Biochemist: The target is a PPOX class F420-dependent oxidoreductase from Kineococcus terrestris.

Target sequence: MATDHPEPGERASRGPGDADFDRLAAARYVLLTTFRRDGTPVATPVWTVVDGDRLLVLTGAASGKVKRLRREPRVLLAPCRARGQRTGTDVEGRAHLLPADVGPAVLQGLADRYRLQFHALRLGEGLLRRLRRAPAPQEAFLELRVTGGAG

Starting binder sequence: NNLSTKEQIIILKMGKLGPKMKFVLDHGDNATEEQLKDFEQINKDFEKEIKKLEKQFKKEEEKQ

Predicted structure:
Amino acid sequence: MATDHPEPGERASRGPGDADFDRLAAARYVLLTTFRRDGTPVATPVWTVVDGDRLLVLTGAASGKVKRLRREPRVLLAPCRARGQRTGTDVEGRAHLLPADVGPAVLQGLADRYRLQFHALRLGEGLLRRLRRAPAPQEAFLELRVTGGAG
Amino acid sequence: NNLSTKEQIIILKMGKLGPKMKFVLDHGDNATEEQLKDFEQINKDFEKEIKKLEKQFKKEEEKQ
């Protein structure tokens, strides 16, 4: 049976000892490492929104990271610069797809945090779609959680 | 609302930054040769449109 479940009466939250999450939440960008079937790591930077004890992410539904996460939700997370250069060590985590109804909250949070960068990204996507006469790409939303020994 | 030619140029120049950001978010340092070529073509498409609008804007100013 699942041996990493908390005991009855234990708090489910990762409370005061979770310095790793705090460092990731404070970082402007997070490097998300997902894994191919053969174990090869693929590291891509993501923009994040802090939501309690998790980070929220917007990505493309057809992206490689979503494909990999559907098979393998285990990830590594590290603070990074905008282009993905690590500024801290990897910590273990898990990433899961969220239902689409969280989308408006994630988009608002990204707009608040990334301001002009977010608006340029959205504008560029819309303009590219018009230039290529393409349908709107489907979006996916992820939650990222740090995993650790519940000891 | 209808945008002036100058406003359209500004929007495209700002929007051109978006594909670069998206490329980095999608691929990091792991882009294939095919993905790099697609990104380069995207940049060319934006530049062509901007150039068309800049020529149009110059013609509109010459009519004043």

Structural biologist: All structures and effects here are computed, by comparing predicted interfaces, and none is measured.

Biochemist: What does M14F do in the binder's first helix?

Structural biologist: It gives a predicted gain and enters the parent sequence. Methionine only grazes target L116, A120 and L123, whereas phenylalanine rests against A120 and L123. Binder P19 also settles against target G124. The broad, rigid ring probably covers this nonpolar helix face better than a flexible chain.

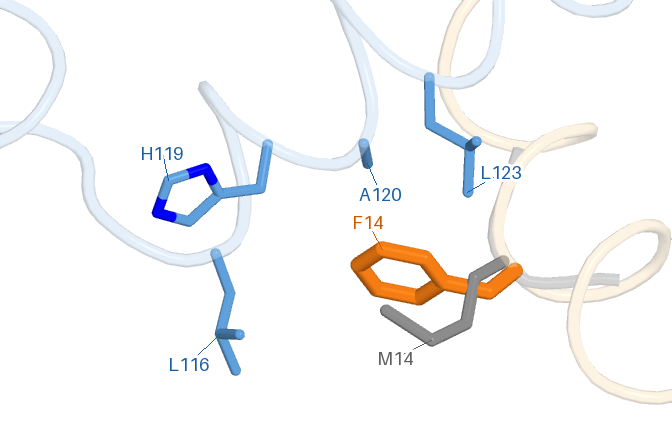
M14F beside target L116, H119, A120 and L123, with the old side chain gray, the new one orange and target residues blue. These views use one predicted model apiece and draw its polar contacts as dashes; a bond that most other predictions lack is treated as absent in the text.

Biochemist: And L25V, further along that helix?

Structural biologist: Predicted affinity is much lower. Leucine lies against target V46 and W47, and its backbone hydrogen-bonds to target K65. With valine, the binder cannot be placed reliably. The shorter, beta-branched side chain may fail to reach that surface.

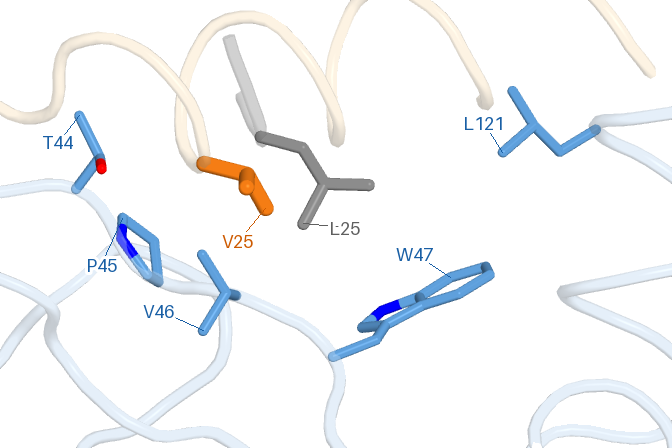
L25V with target T44, P45, V46, W47 and L121.

Biochemist: What about G18F?

Structural biologist: It brings a large predicted loss. The glycine sits lightly against target A120, L121 and G124, and the variant has no dependable binding arrangement. The helices probably approach too closely here to admit a ring.

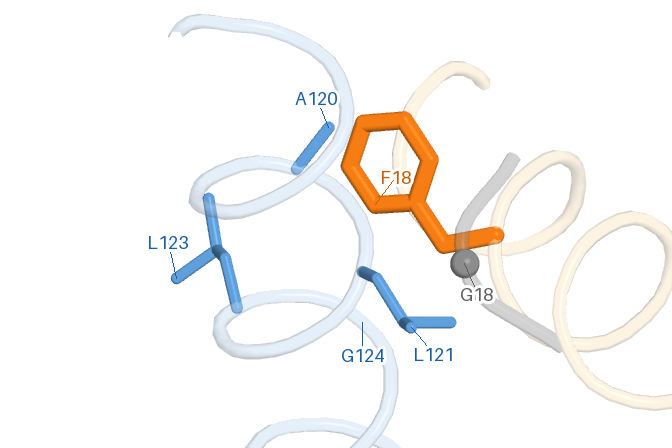
G18F with target A120, L121, L123 and G124.

Biochemist: How does the neighboring L17Q fare?

Structural biologist: It scores far below the parent sequence. Leucine only brushes target A120, yet with glutamine the model finds no convincing complex. So slight a contact does not explain the loss.

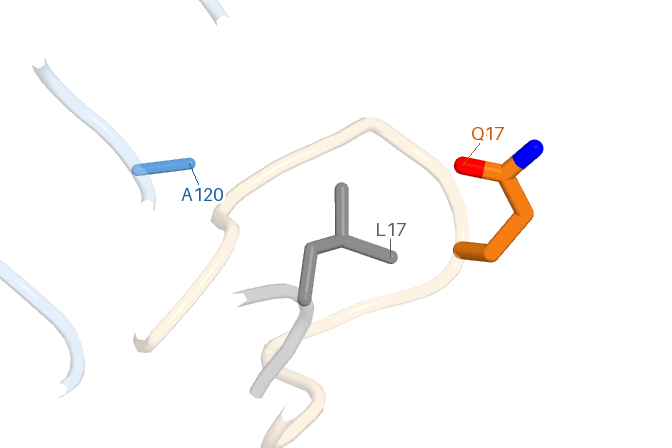
L17Q laid onto the parent's pose, near target A120.

Biochemist: And L17M?

Structural biologist: That is predicted to be neutral, so leucine stays. Methionine makes no consistent target contact, which suggests that touching A120 matters less than keeping this position nonpolar.

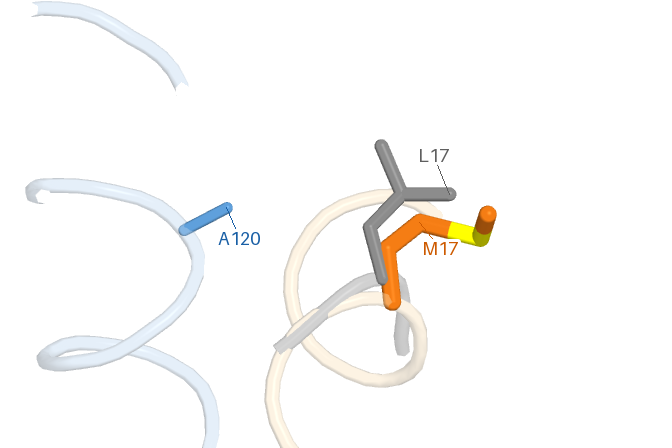
L17M near target A120.

Biochemist: What happens with G15Y?

Structural biologist: Predicted binding is sharply reduced. Glycine skims target A120, L123, G124 and L127, and tyrosine presses against the last three. However, binder I11 and F14 lose target L123, and binder N30 loses target V42. The ring seems to make its contacts by displacing others.

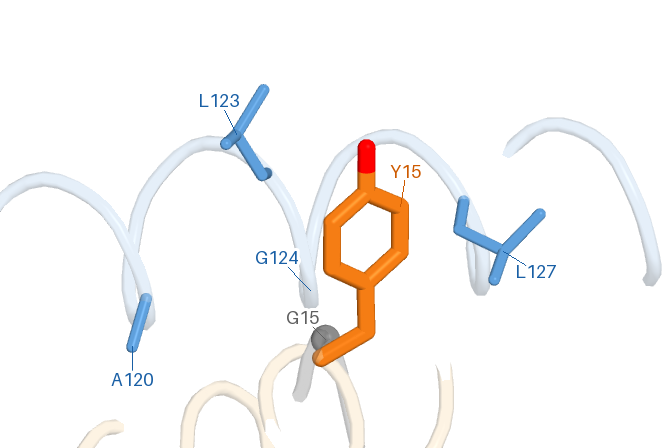
G15Y with target A120, L123, G124 and L127.

Biochemist: What does V24W give, late in the first helix?

Structural biologist: Predicted binding is essentially unchanged, and valine is kept. Valine lies against target R83. Tryptophan retains that contact, reaches target P45 and hydrogen-bonds to the backbone of target A82, while binder K20 is no longer near the like charge of R83. The contacts don't explain why this brings no benefit.

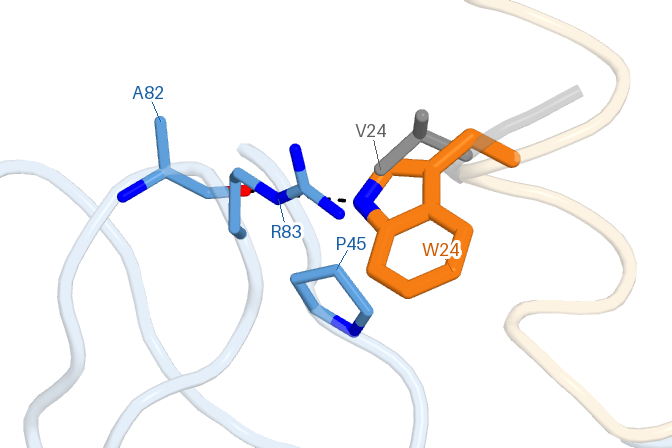
V24W with target P45, A82 and R83.

Biochemist: Back at position 15, what about G15L?

Structural biologist: It is predicted to be deleterious, though less so than tyrosine. Leucine meets target L123 and G124 more fully than glycine, binder P19 gains target L128, and binder K20 moves clear of target R83. But I11 and F14 again lose target L123, so bulk here probably disrupts their packing.

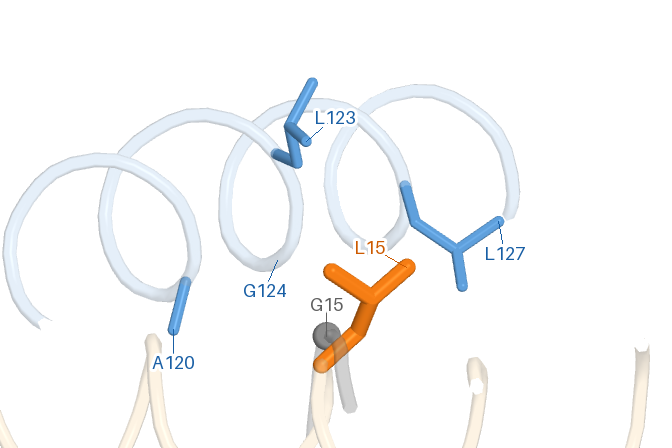
G15L with target A120, L123, G124 and L127.

Biochemist: How about a charge, with L17E?

Structural biologist: The predicted loss is large. Leucine's faint contact with target A120 gives way to an uncertain placement of the whole binder. As with glutamine, a polar group may disturb the binder's own packing.

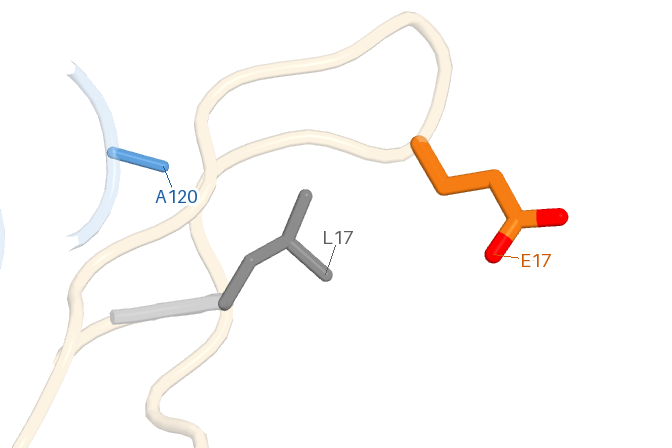
L17E laid onto the parent's pose, near target A120.

Biochemist: And a ring there, L17Y?

Structural biologist: It scores level with the parent sequence and is not adopted. Tyrosine gives up the light touch on target A120 and finds no lasting replacement. Its largely nonpolar ring may stand in for leucine, as methionine seems to.

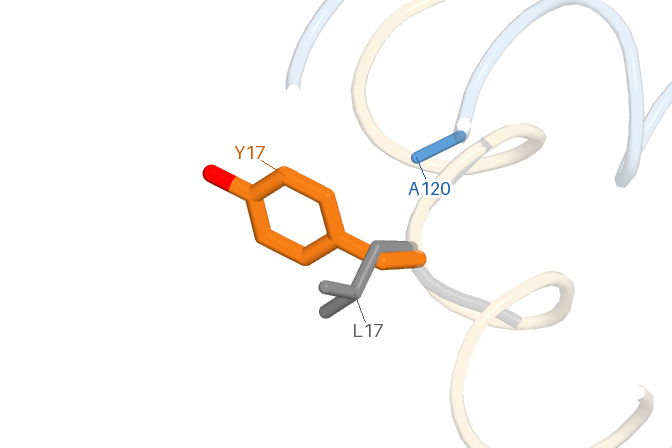
L17Y near target A120.

Biochemist: What does N43M do in the binder's second helix?

Structural biologist: Predicted affinity is far lower. The asparagine has no persistent contact with the target, yet methionine leaves the complex poorly defined. Interface contacts cannot account for that, though an effect on the binder's fold is possible.

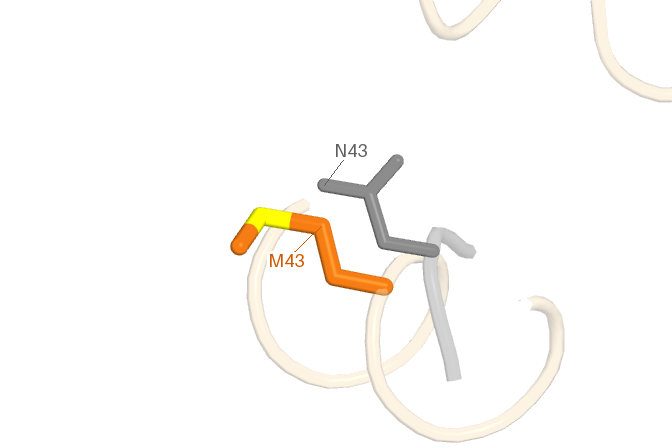
N43M laid onto the parent's pose, with no target residue close enough to draw.

Biochemist: What about M21I, in the first helix?

Structural biologist: Predicted binding is improved, and the parent sequence now carries M14F+M21I. Methionine spans target W47, Q117, A120 and L121, while isoleucine keeps only W47 and Q117. Binder P19 also loses target G124, and binder N30 loses target V42. These losses don't explain a gain, but a compact, less flexible side chain may sit better against the tryptophan.

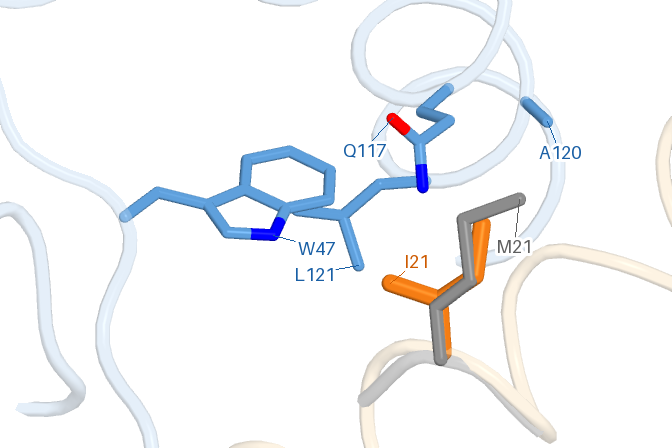
M21I with target W47, Q117, A120 and L121.

Biochemist: And E49L, in the second helix?

Structural biologist: It is predicted to be strongly deleterious. Glutamate rests against target L131, but with leucine no trustworthy arrangement emerges. Although leucine looks a natural partner for L131, glutamate may offer its carbon chain to the target while its charge serves the binder's surface.

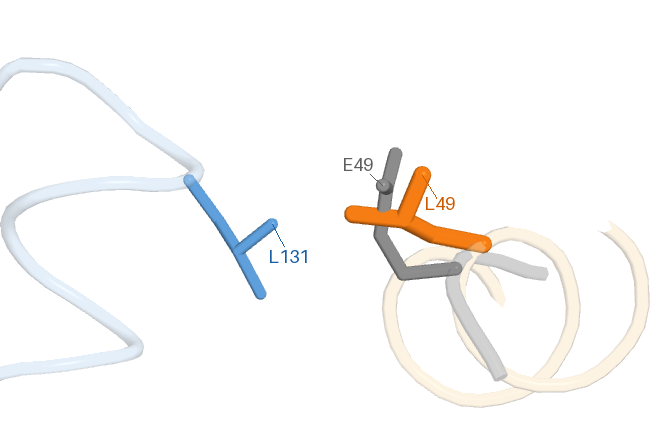
E49L laid onto the parent's pose, near target L131.

Biochemist: What comes of L25G?

Structural biologist: A large predicted loss. Glycine removes the side chain that meets target V46 and W47, and the binder's position becomes uncertain. As with valine, the backbone that could bond to target K65 remains, so the side chain appears to be what matters.

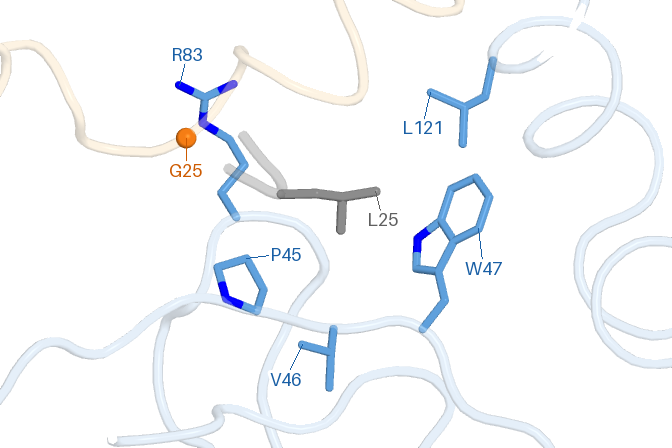
L25G laid onto the parent's pose, with target P45, V46, W47, R83 and L121.

Biochemist: How does the isomer swap I42L score?

Structural biologist: Far below the parent sequence. Isoleucine nestles against target L128 and R132, whereas leucine only grazes L128. Binder L25 also loses its backbone hydrogen bond to target K65. Since the residues are equal in size, the branching probably decides the fit.

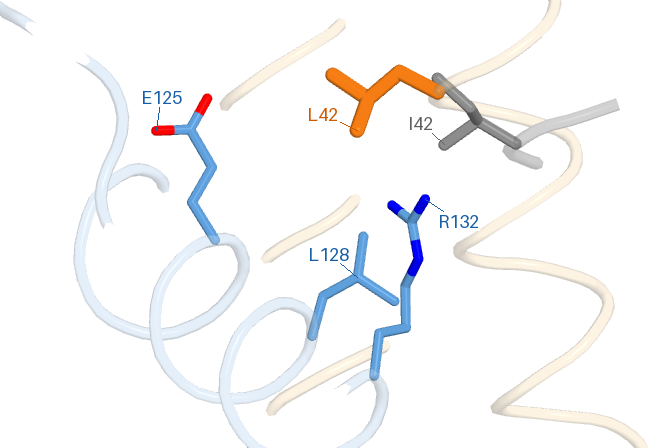
I42L with target E125, L128 and R132.

Biochemist: What does L17M do now that I21 is present?

Structural biologist: It is again predicted to be neutral, and leucine remains. This time both side chains brush target A120, which further suggests that this contact counts for little.

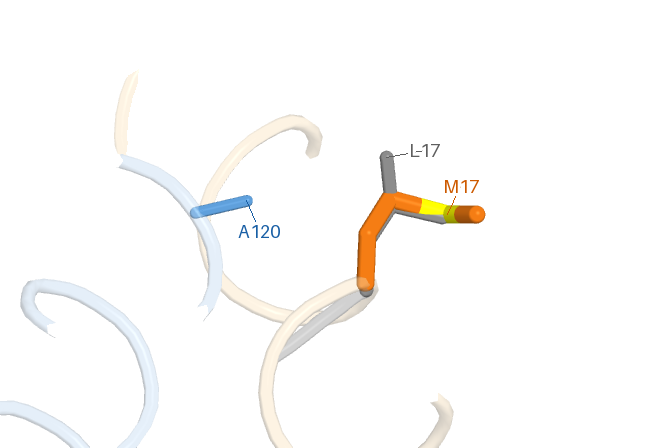
L17M in the I21 background, near target A120.

Biochemist: And the reversion F14M?

Structural biologist: Predicted affinity is lower, so phenylalanine stays. In this parent sequence the ring covers target L116, H119, A120 and L123, while methionine just skims A120 and L123. The ring's extra coverage therefore seems useful with either residue at position 21.

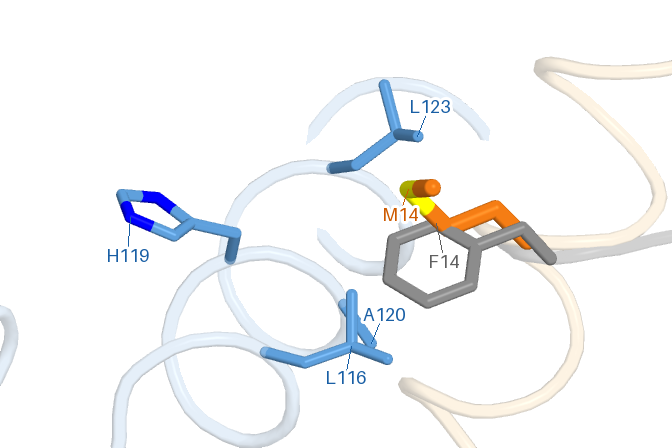
F14M with target L116, H119, A120 and L123.

Biochemist: What about P19I, within the first helix?

Structural biologist: It is predicted to be beneficial and joins the parent sequence. Proline hardly meets target G124, whereas isoleucine fits against G124 and L128. Binder K22 gains a salt bridge to target E125, and binder L25 reaches target P45 but loses its backbone bond to K65. Isoleucine plausibly fills the space over the target's glycine, and it restores a backbone NH that could steady the helix.

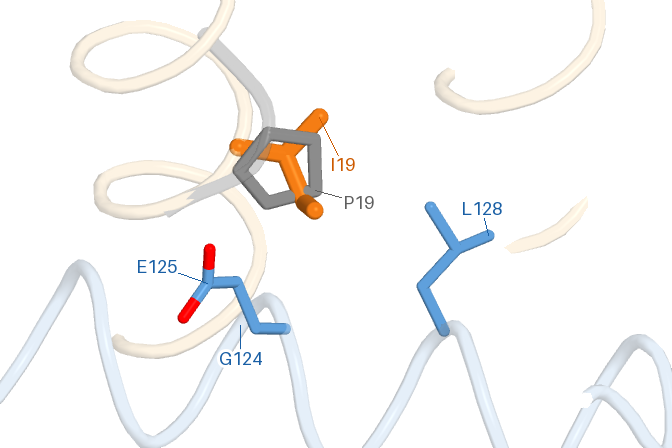
P19I with target G124, E125 and L128.

Biochemist: And L25I?

Structural biologist: Predicted binding is greatly reduced. Leucine touches target P45, V46 and W47, but isoleucine holds only W47. Together with valine and glycine, this suggests that the site needs leucine's reach, with its branch further from the backbone.

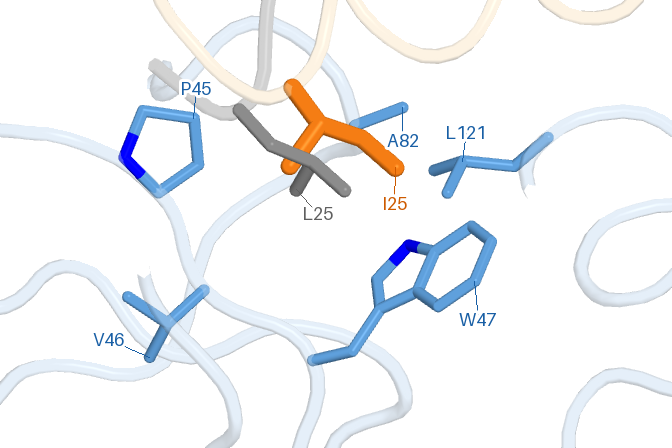
L25I with target P45, V46, W47, A82 and L121.

Biochemist: Which design comes out best overall?

Structural biologist: The one carrying M14F+P19I+M21I. It scores far above the starting binder, and its interface is predicted with confidence.

Final binder sequence: NNLSTKEQIIILKFGKLGIKIKFVLDHGDNATEEQLKDFEQINKDFEKEIKKLEKQFKKEEEKQ

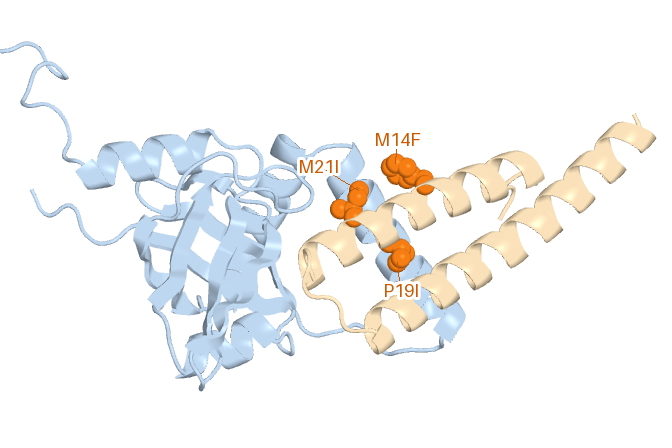
The final complex, with the target pale blue, the binder pale orange and side chains that differ from the start as orange spheres.

Biochemist: What does this target want from a binder?

Structural biologist: The predictions favor closely fitted nonpolar side chains. Against the target's helical surface, that means an aromatic ring at binder position 14 over L116, H119, A120 and L123, isoleucine at 19 over G124 and L128, and isoleucine at 42 against L128 and R132. Around target W47, they favor isoleucine at 21 and leucine at 25, which also reaches P45 and V46.

Binder I11 and F46 extend the nonpolar contact. Salt bridges join binder K22 to target E125 and binder D38 to target R132, and binder N30 hydrogen-bonds to the backbone of target A43, though no variant tests these positions.

In the binder, the predictions favor keeping glycine at 15 and 18, a largely nonpolar residue at 17, and the polar N43 and E49. They disfavor bulk where the helices meet closely, shorter or beta-branched residues at 25, and leucine at 42. Extra contacts alone, as with tryptophan at 24, do not ensure higher predicted affinity.